# Editing a nanobody against a bacterial cupin protein

A loop proline on the target, a bacterial cupin domain-containing protein, sits where the framework, CDR2 and CDR3 of a nanobody binder converge. All structures and outcomes here are model predictions, and experiments might show otherwise.

Target sequence: MSERDVFPDFIRALPMVDSPLASLRGWMLQTGQALAMFYEIPDGVDVPEHAHGAQWGVVLEGSIDFTIGGETRTYGRGDAYFVPDDVAHSAVIHPGYVGIDVFADADRYRPREED

Starting nanobody: QVQLVESGGGLVQAGGSLRLSCAVSGRTSIIRAYGWFRQAPGKEREFVAGIDWNSGSTYVADSAKGRFTISRDNAKNSVYLQMDSLKPEDTALYYCAASKYTIGYYVSVEGAYNYWGQGTQVTVSS

Structure prediction before any mutation:
Amino acid sequence: MSERDVFPDFIRALPMVDSPLASLRGWMLQTGQALAMFYEIPDGVDVPEHAHGAQWGVVLEGSIDFTIGGETRTYGRGDAYFVPDDVAHSAVIHPGYVGIDVFADADRYRPREED
Amino acid sequence: QVQLVESGGGLVQAGGSLRLSCAVSGRTSIIRAYGWFRQAPGKEREFVAGIDWNSGSTYVADSAKGRFTISRDNAKNSVYLQMDSLKPEDTALYYCAASKYTIGYYVSVEGAYNYWGQGTQVTVSS
């Protein structure tokens, strides 16, 4: 592991989210109670307004402009954010983003299936 | 092997409402998400609204916030876009799209969708 890799090999060995985009990588630690997602999003992405069960996250590299309940804030390296249950939110994820999101909805995403 | 056919478009006065329908047929069991996109003349196709099958979460573009609602009816294999408080800027060809991927951060990304309808025209007069 290089000193610039955020996630070590044992995290990168977790099941990957079933994503249509090779540039959006997510490794999944899924339990019966919660889902942790380890994200690398080198090209960034705009996430439209939506709502779901509670979500907590932390920015490890890059930044995200997060609008939660109508209030917009920029979160950078080391900042954490919390989206309460059923609160409307949207995001602008800037290129180079690396972060961790934890979802109270344990089945929010599915892993990539073999074939 | 999944086919999408849009209907419900037409001419409507500003401030009016329309309900678009998307009839979905074929191997619908593989579909994880649906989206509505639109393309105005001379512009790139843009995301309007989406729905994630697994979580039931709905997503809406800023331009449609508070005015448009996406929904589905599993019994009729149909996806709907209810459009209220229509503006002339909403004039566009509206496409229904479906994805075999669980949507999330890429719900607004055109390339995430595998199957597309032919579109239905919505024209909003001032």

Numbering is sequential along each chain and follows no antibody scheme. The proline is target Pro48, touched by binder Phe47, Tyr59, Val107 and Ser108. Each variant is made from the baseline, the best design so far, and compared with it.

## Ser55Ala and Ser57Trp

Problem: In which direction do Ser55Ala and Ser57Trp, both in CDR2, push binding?

Solution: Upward, by prediction. Ser55 only grazes target Arg108, and alanine makes no lasting contact. Ser57 hydrogen-bonds to target Arg108 and the Ala51 backbone, whereas tryptophan lies against His52, Asp105 and Arg108. Its broad ring plausibly covers more surface, though neither edit is tested alone. Both enter the baseline.

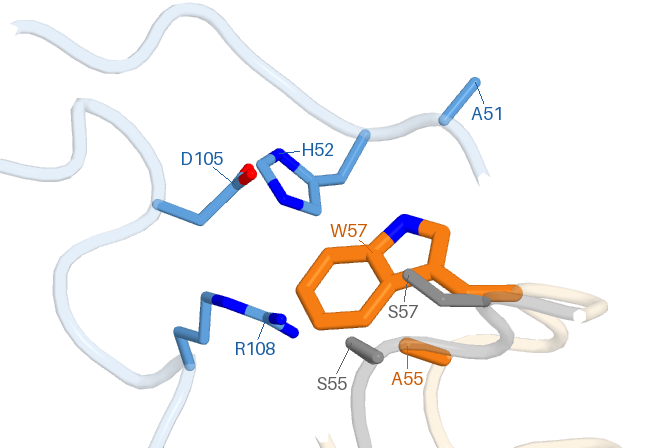
Ser55Ala and Ser57Trp, with old side chains gray, new ones orange, and target Ala51, His52, Asp105 and Arg108 blue. These views use one predicted model apiece and draw its polar contacts as dashes; the text counts only contacts that most of the models share.

## Trp57Ser and Tyr105Phe

Problem: Would Trp57Ser with Tyr105Phe leave the nanobody binding any differently from the baseline?

Solution: No, essentially no differently in the model. Serine trades the tryptophan's packing for a hydrogen bond to the target's Ala51 backbone. In CDR3, Tyr105 touches target Tyr39 and Val47, and phenylalanine adds Leu24, Ile41, Val45 and Ile93. Binder Asp52 also gains a salt bridge to target Arg108, and binder Asn54 meets target Arg110. Gains and losses may cancel. Neither edit is kept.

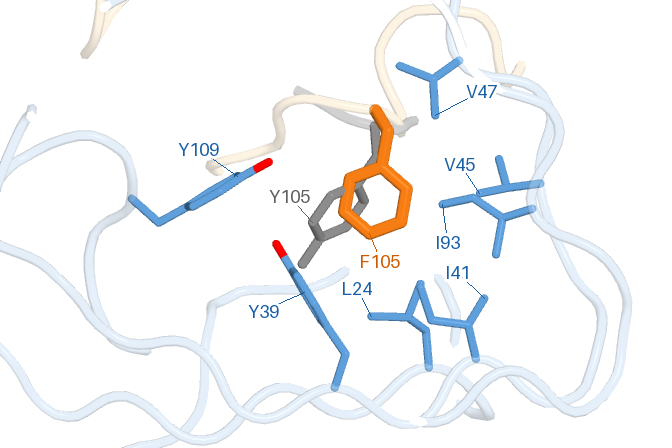
Tyr105Phe among target Leu24, Tyr39, Ile41, Val45, Val47 and Ile93.

## Gly104Val

Problem: Does the nanobody bind the target better with Gly104Val in CDR3?

Solution: No, predicted binding is about the same. Glycine skims target Val47, Arg108 and Tyr109, while valine rests against Val47 and His50. The pose shifts: CDR1 gains hydrogen bonds, but binder Phe47 leaves target Pro48, and binder Trp57 exchanges target His52 and Asp105 for His50. The added bulk seems merely to redistribute contacts, and glycine stays.

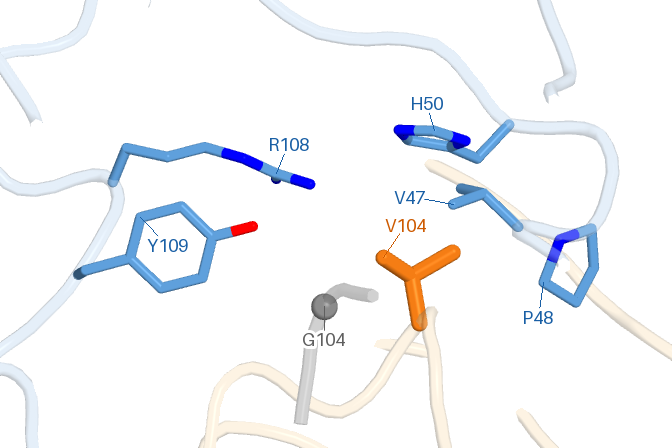
Gly104Val with target Val47, Pro48, His50, Arg108 and Tyr109.

## Tyr101Ile

Problem: Does Tyr101Ile in CDR3 impair binding to the target?

Solution: Yes, predicted binding is severely impaired. Tyrosine lies along the target loop of Asp18, Ser19 and Pro20. With isoleucine, the model cannot place the binder reliably. A flat ring may cover this loop in a way that a branched chain cannot, and tyrosine is retained.

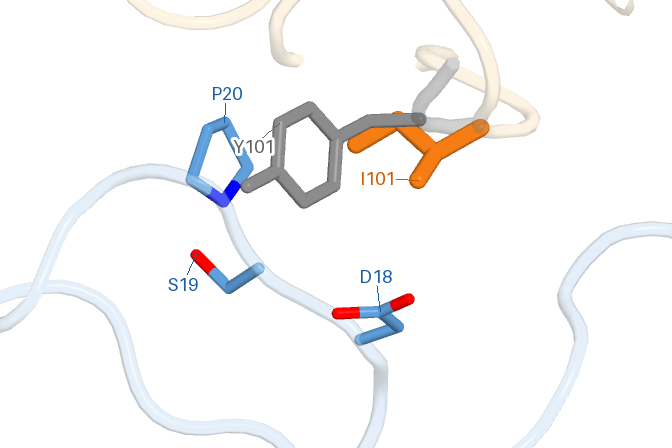
Tyr101Ile beside target Asp18, Ser19 and Pro20.

## Thr102Arg

Problem: Does Thr102Arg in CDR3 favour or disfavour binding?

Solution: It strongly disfavours modelled binding. Threonine sits against target Tyr109, and the arginine variant yields no dependable complex. A long cationic chain could be crowded here, or repelled by target Arg108 and Arg110. The edit is dropped.

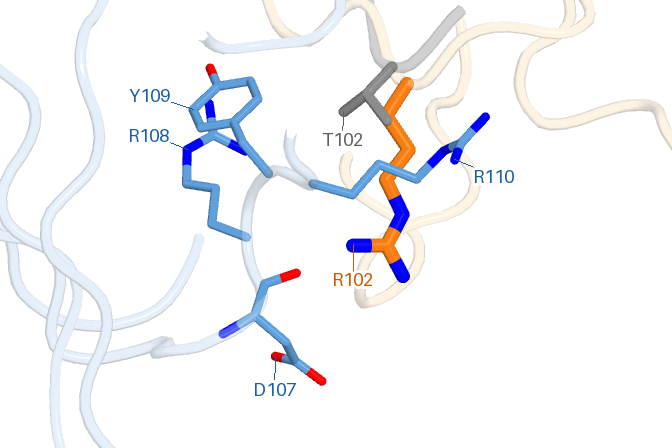
Thr102Arg, overlaid on the baseline pose, with target Asp107, Arg108, Tyr109 and Arg110.

## Tyr59Lys and Tyr106His

Problem: Would one anticipate the variant with Tyr59Lys and Tyr106His to bind less well than the baseline?

Solution: Yes, much weaker binding is predicted. Tyr59 in CDR2 leans on target His50. Tyr106 in CDR3 hydrogen-bonds to target Ser19 and covers Ser19, Pro20, Leu21 and Leu24. With both replaced by more polar residues, no convincing arrangement emerges. Either edit could be responsible, and neither is kept.

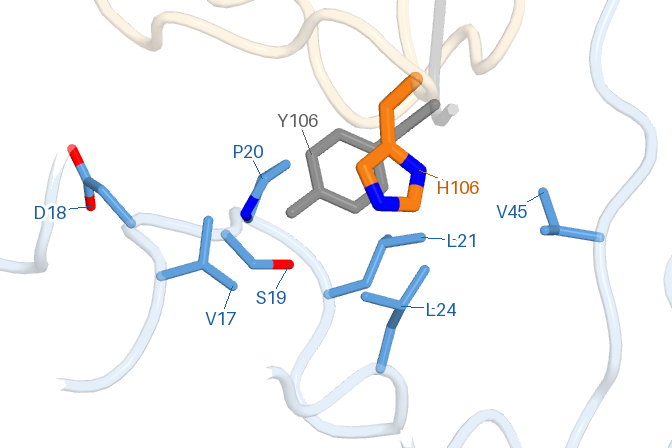
Tyr106His, overlaid on the baseline pose, near target Ser19, Pro20, Leu21 and Leu24.

## Gly104Arg and Tyr106His

Problem: In which direction do Gly104Arg and Tyr106His push binding?

Solution: Sharply downward in the prediction, which leaves the binder's placement uncertain. Arginine brings bulk and positive charge to a position near target Arg108, while histidine offers the target's leucines less nonpolar surface than tyrosine does. Sharing Tyr106His with the previous variant makes that edit a suspect, but does not isolate it. The baseline stands.

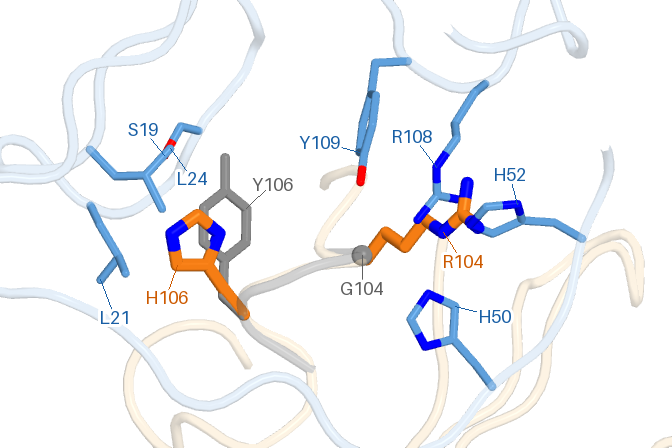
Gly104Arg and Tyr106His, overlaid on the baseline pose, with target Ser19, Leu21, Leu24, His50 and Arg108.

## Tyr105Ile

Problem: Would Tyr105Ile leave the nanobody binding any differently from the baseline?

Solution: Yes, it is predicted to bind far more strongly. Isoleucine keeps the tyrosine's contacts with target Tyr39 and Val47, adds Leu24 and Val45, and hydrogen-bonds through its backbone to Tyr109. A compact nonpolar chain probably suits this greasy patch and lets the backbone settle. Phenylalanine's wider contacts here also fit a preference for nonpolar groups. Ile105 joins the baseline.

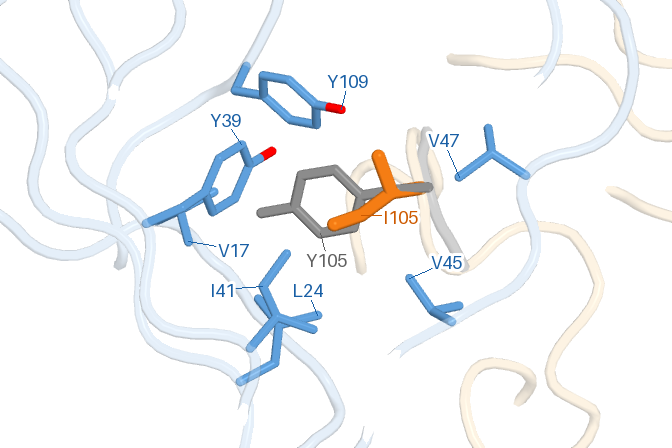
Tyr105Ile among target Leu24, Tyr39, Val45, Val47 and Tyr109.

## Tyr106Lys

Problem: Does the nanobody bind the target better with Tyr106Lys?

Solution: No, computed binding is far worse, and no trustworthy pose is found. The edit removes the ring that covers target Pro20, Leu21 and Leu24, along with tyrosine's hydrogen bond to Ser19. A flexible, charged chain is presumably a poor match for that largely nonpolar surface. Lysine is rejected.

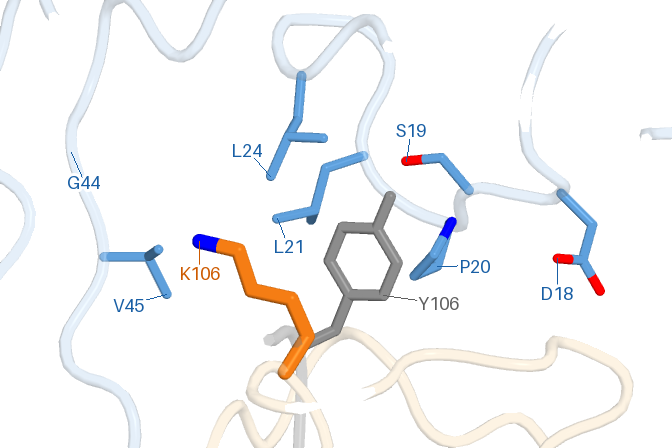
Tyr106Lys, overlaid on the baseline pose, near target Ser19, Pro20, Leu21 and Leu24.

## Thr102Asn

Problem: Does Thr102Asn impair binding to the target?

Solution: No; predicted binding is left intact. Asparagine rests on target Tyr109 just as threonine does. Set beside the arginine result, this suggests that the position accepts a small neutral residue more readily than a long cationic one. With nothing gained, threonine stays.

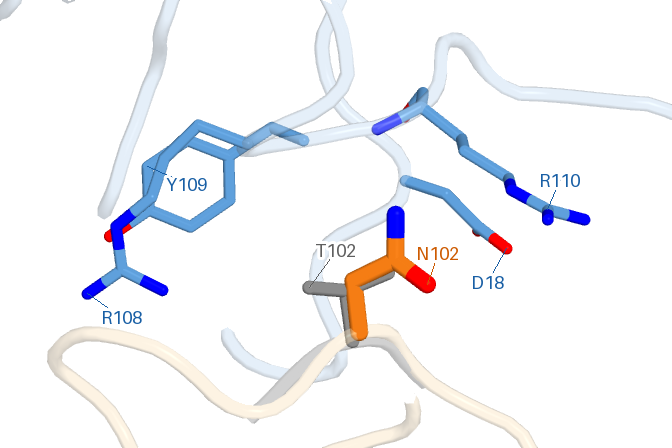
Thr102Asn with target Asp18, Arg108, Tyr109 and Arg110.

## Arg32Gln and Ser108Trp

Problem: Do Arg32Gln and Ser108Trp together favour or disfavour binding?

Solution: They heavily disfavour predicted binding, and the complex cannot be modelled with confidence. Glutamine removes a CDR1 positive charge near target Arg110, which ought to ease repulsion. Ser108 in CDR3 hydrogen-bonds to the target's Asp46 backbone and nestles against Pro48, where tryptophan may not fit. That makes Ser108Trp the likelier cause, although it is not tested alone. Both are discarded.

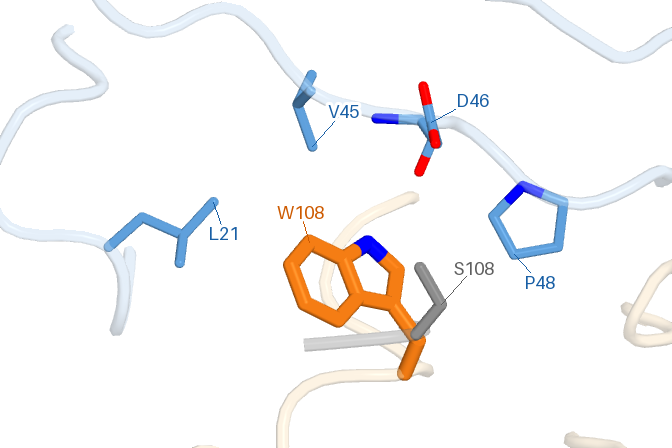
Ser108Trp beside target Leu21, Val45, Asp46 and Pro48.

## Arg32Lys

Problem: Would one anticipate the Arg32Lys variant to bind less well than the baseline?

Solution: No, comparable binding is expected. Arginine sits near the like charge of target Arg110, whereas lysine forms salt bridges with target Asp18 and Glu113. Such pairs may earn little when water competes for the charges. The baseline keeps arginine.

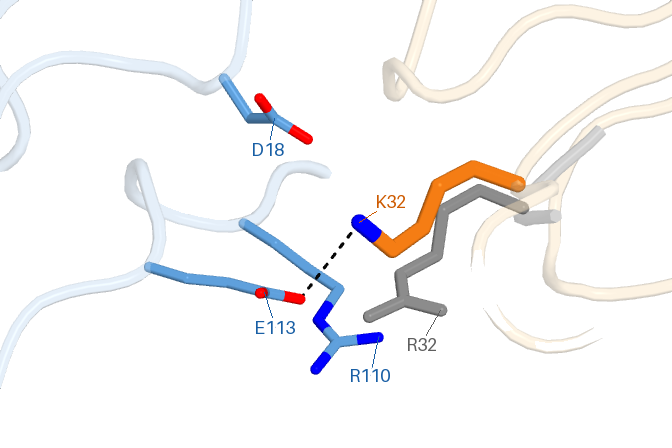
Arg32Lys with target Asp18, Arg110 and Glu113.

## Tyr59Ala

Problem: In which direction does Tyr59Ala push binding?

Solution: Steeply downward, the model predicts. In this baseline, tyrosine lies against target His50 and hydrogen-bonds to Arg108, while alanine only brushes Pro48, Glu49 and His50. Binder Trp57 also loses its packing with target His52 and Asp105, as does binder Tyr106 with target Ser19. The tyrosine thus appears to brace the wider interface, and it remains.

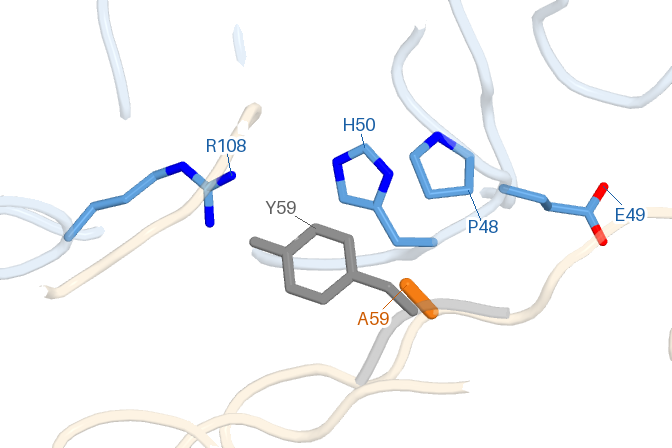
Tyr59Ala with target Pro48, Glu49, His50 and Arg108.

## Tyr106Trp

Problem: Would Tyr106Trp leave the nanobody binding any differently from the baseline?

Solution: Yes, more strongly, by prediction. Tryptophan gives up the hydrogen bond to target Ser19 but still covers Ser19, Pro20, Leu21 and Leu24, and extends to Asp18 and Tyr109. Broad aromatic surface seems to matter more than the hydroxyl, consistent with the lysine and histidine variants. Trp106 is carried forward.

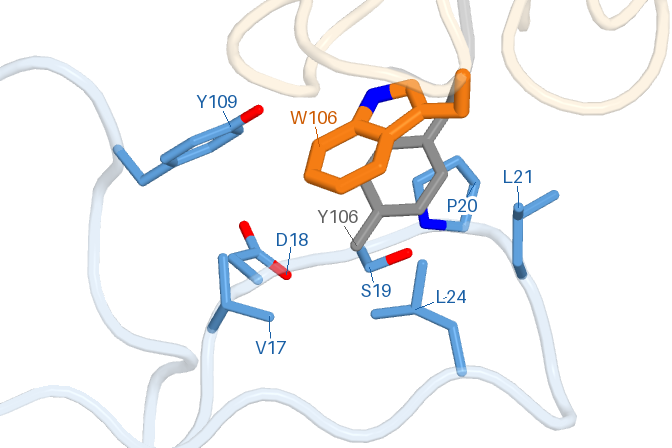
Tyr106Trp against target Asp18, Ser19, Pro20, Leu21, Leu24 and Tyr109.

## Arg32Glu

Problem: Does the nanobody bind the target better with Arg32Glu?

Solution: No, about the same in the model. Arginine touches target Arg110 despite their shared charge, and glutamate turns this into a salt bridge. Binder Ile105 also reaches target Ile93. Since neither lysine nor glutamate helps, charge at this position seems to count for little. The edit is not adopted.

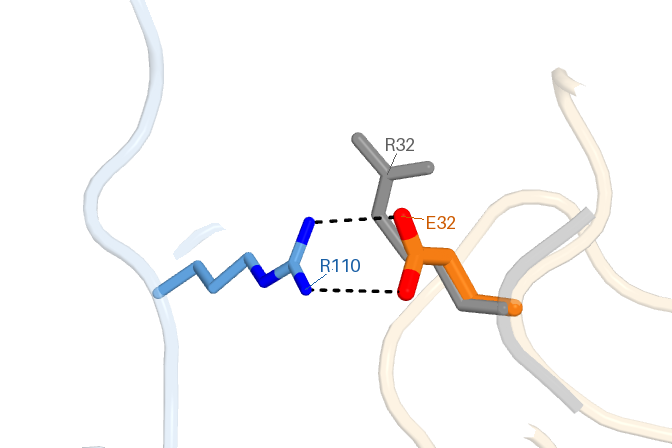
Arg32Glu beside target Arg110.

## Tyr59Arg

Problem: Does Tyr59Arg impair binding to the target?

Solution: Yes, modelled binding is greatly impaired, with no reliable placement of the binder. The ring on target His50 is gone, and a hydrogen-bond partner of target Arg108 becomes a charge that could repel it. Together with the alanine result, this suggests a need for tyrosine's shape and chemistry that length alone cannot meet. Tyrosine stays.

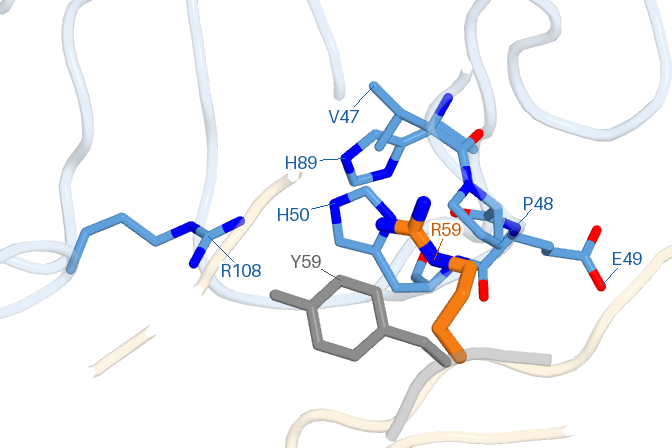
Tyr59Arg, overlaid on the baseline pose, with target Pro48, Glu49, His50 and Arg108.

## Ile103Val

Problem: Does Ile103Val in CDR3 favour or disfavour binding?

Solution: It favours predicted binding. Both side chains make only glancing contact with target Arg108, so the local contacts do not explain the gain. Elsewhere, binder Trp57 picks up target Asp107, perhaps through a small adjustment of the loops. Val103 is kept.

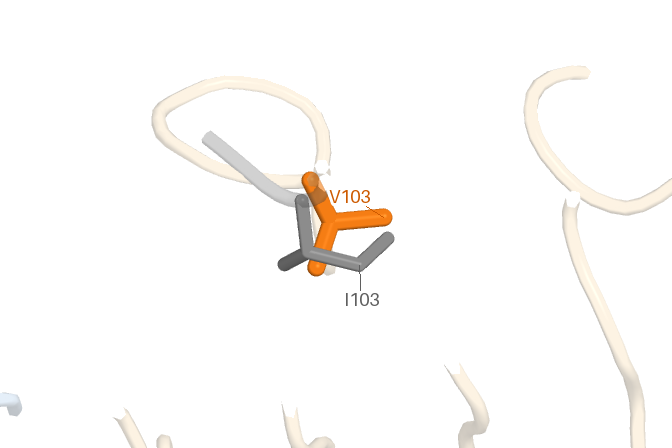
Ile103Val, with no target residue near enough to be drawn.

## The resulting design

The best design carries Ser55Ala, Ser57Trp, Ile103Val, Tyr105Ile and Tyr106Trp. It is predicted to bind far better than the starting nanobody, and its interface is modelled with confidence.

Final sequence: QVQLVESGGGLVQAGGSLRLSCAVSGRTSIIRAYGWFRQAPGKEREFVAGIDWNAGWTYVADSAKGRFTISRDNAKNSVYLQMDSLKPEDTALYYCAASKYTVGIWVSVEGAYNYWGQGTQVTVSS

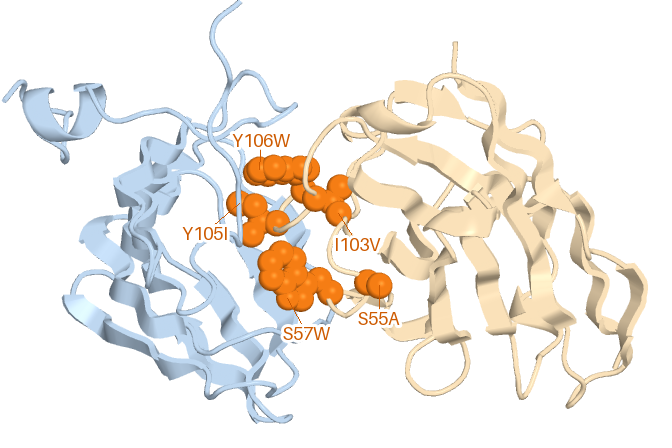
The whole final complex, with the target pale blue, the binder pale orange and the side chains that differ from the start as orange spheres.

## What this target wants from a binder

The predictions favour nonpolar side chains shaped to each patch. In the binder's CDR3, that means compact isoleucine at 105 against target Leu24, Tyr39, Val45 and Val47, with large aromatics, Tyr101 and Trp106, on the target loop around Pro20. Valine is preferred to isoleucine at binder position 103, for unclear reasons.

In CDR2, they favour Tyr59 against target His50 and Arg108, and probably tryptophan at binder position 57, whose gain comes paired with Ser55Ala. The framework also takes part, though it is never edited: binder Phe47 meets target Pro48, and binder Val60 and Lys65 hold target Glu49.

The predictions argue against replacing binder Tyr59 with alanine or arginine, Tyr101 with isoleucine, or the aromatic at 106 with lysine. They favour keeping binder position 102 small and neutral and, less certainly, avoiding arginine at 104 and tryptophan at 108. New salt bridges from binder position 32 bring no predicted benefit, so close packing appears to offer more here than added charge pairs.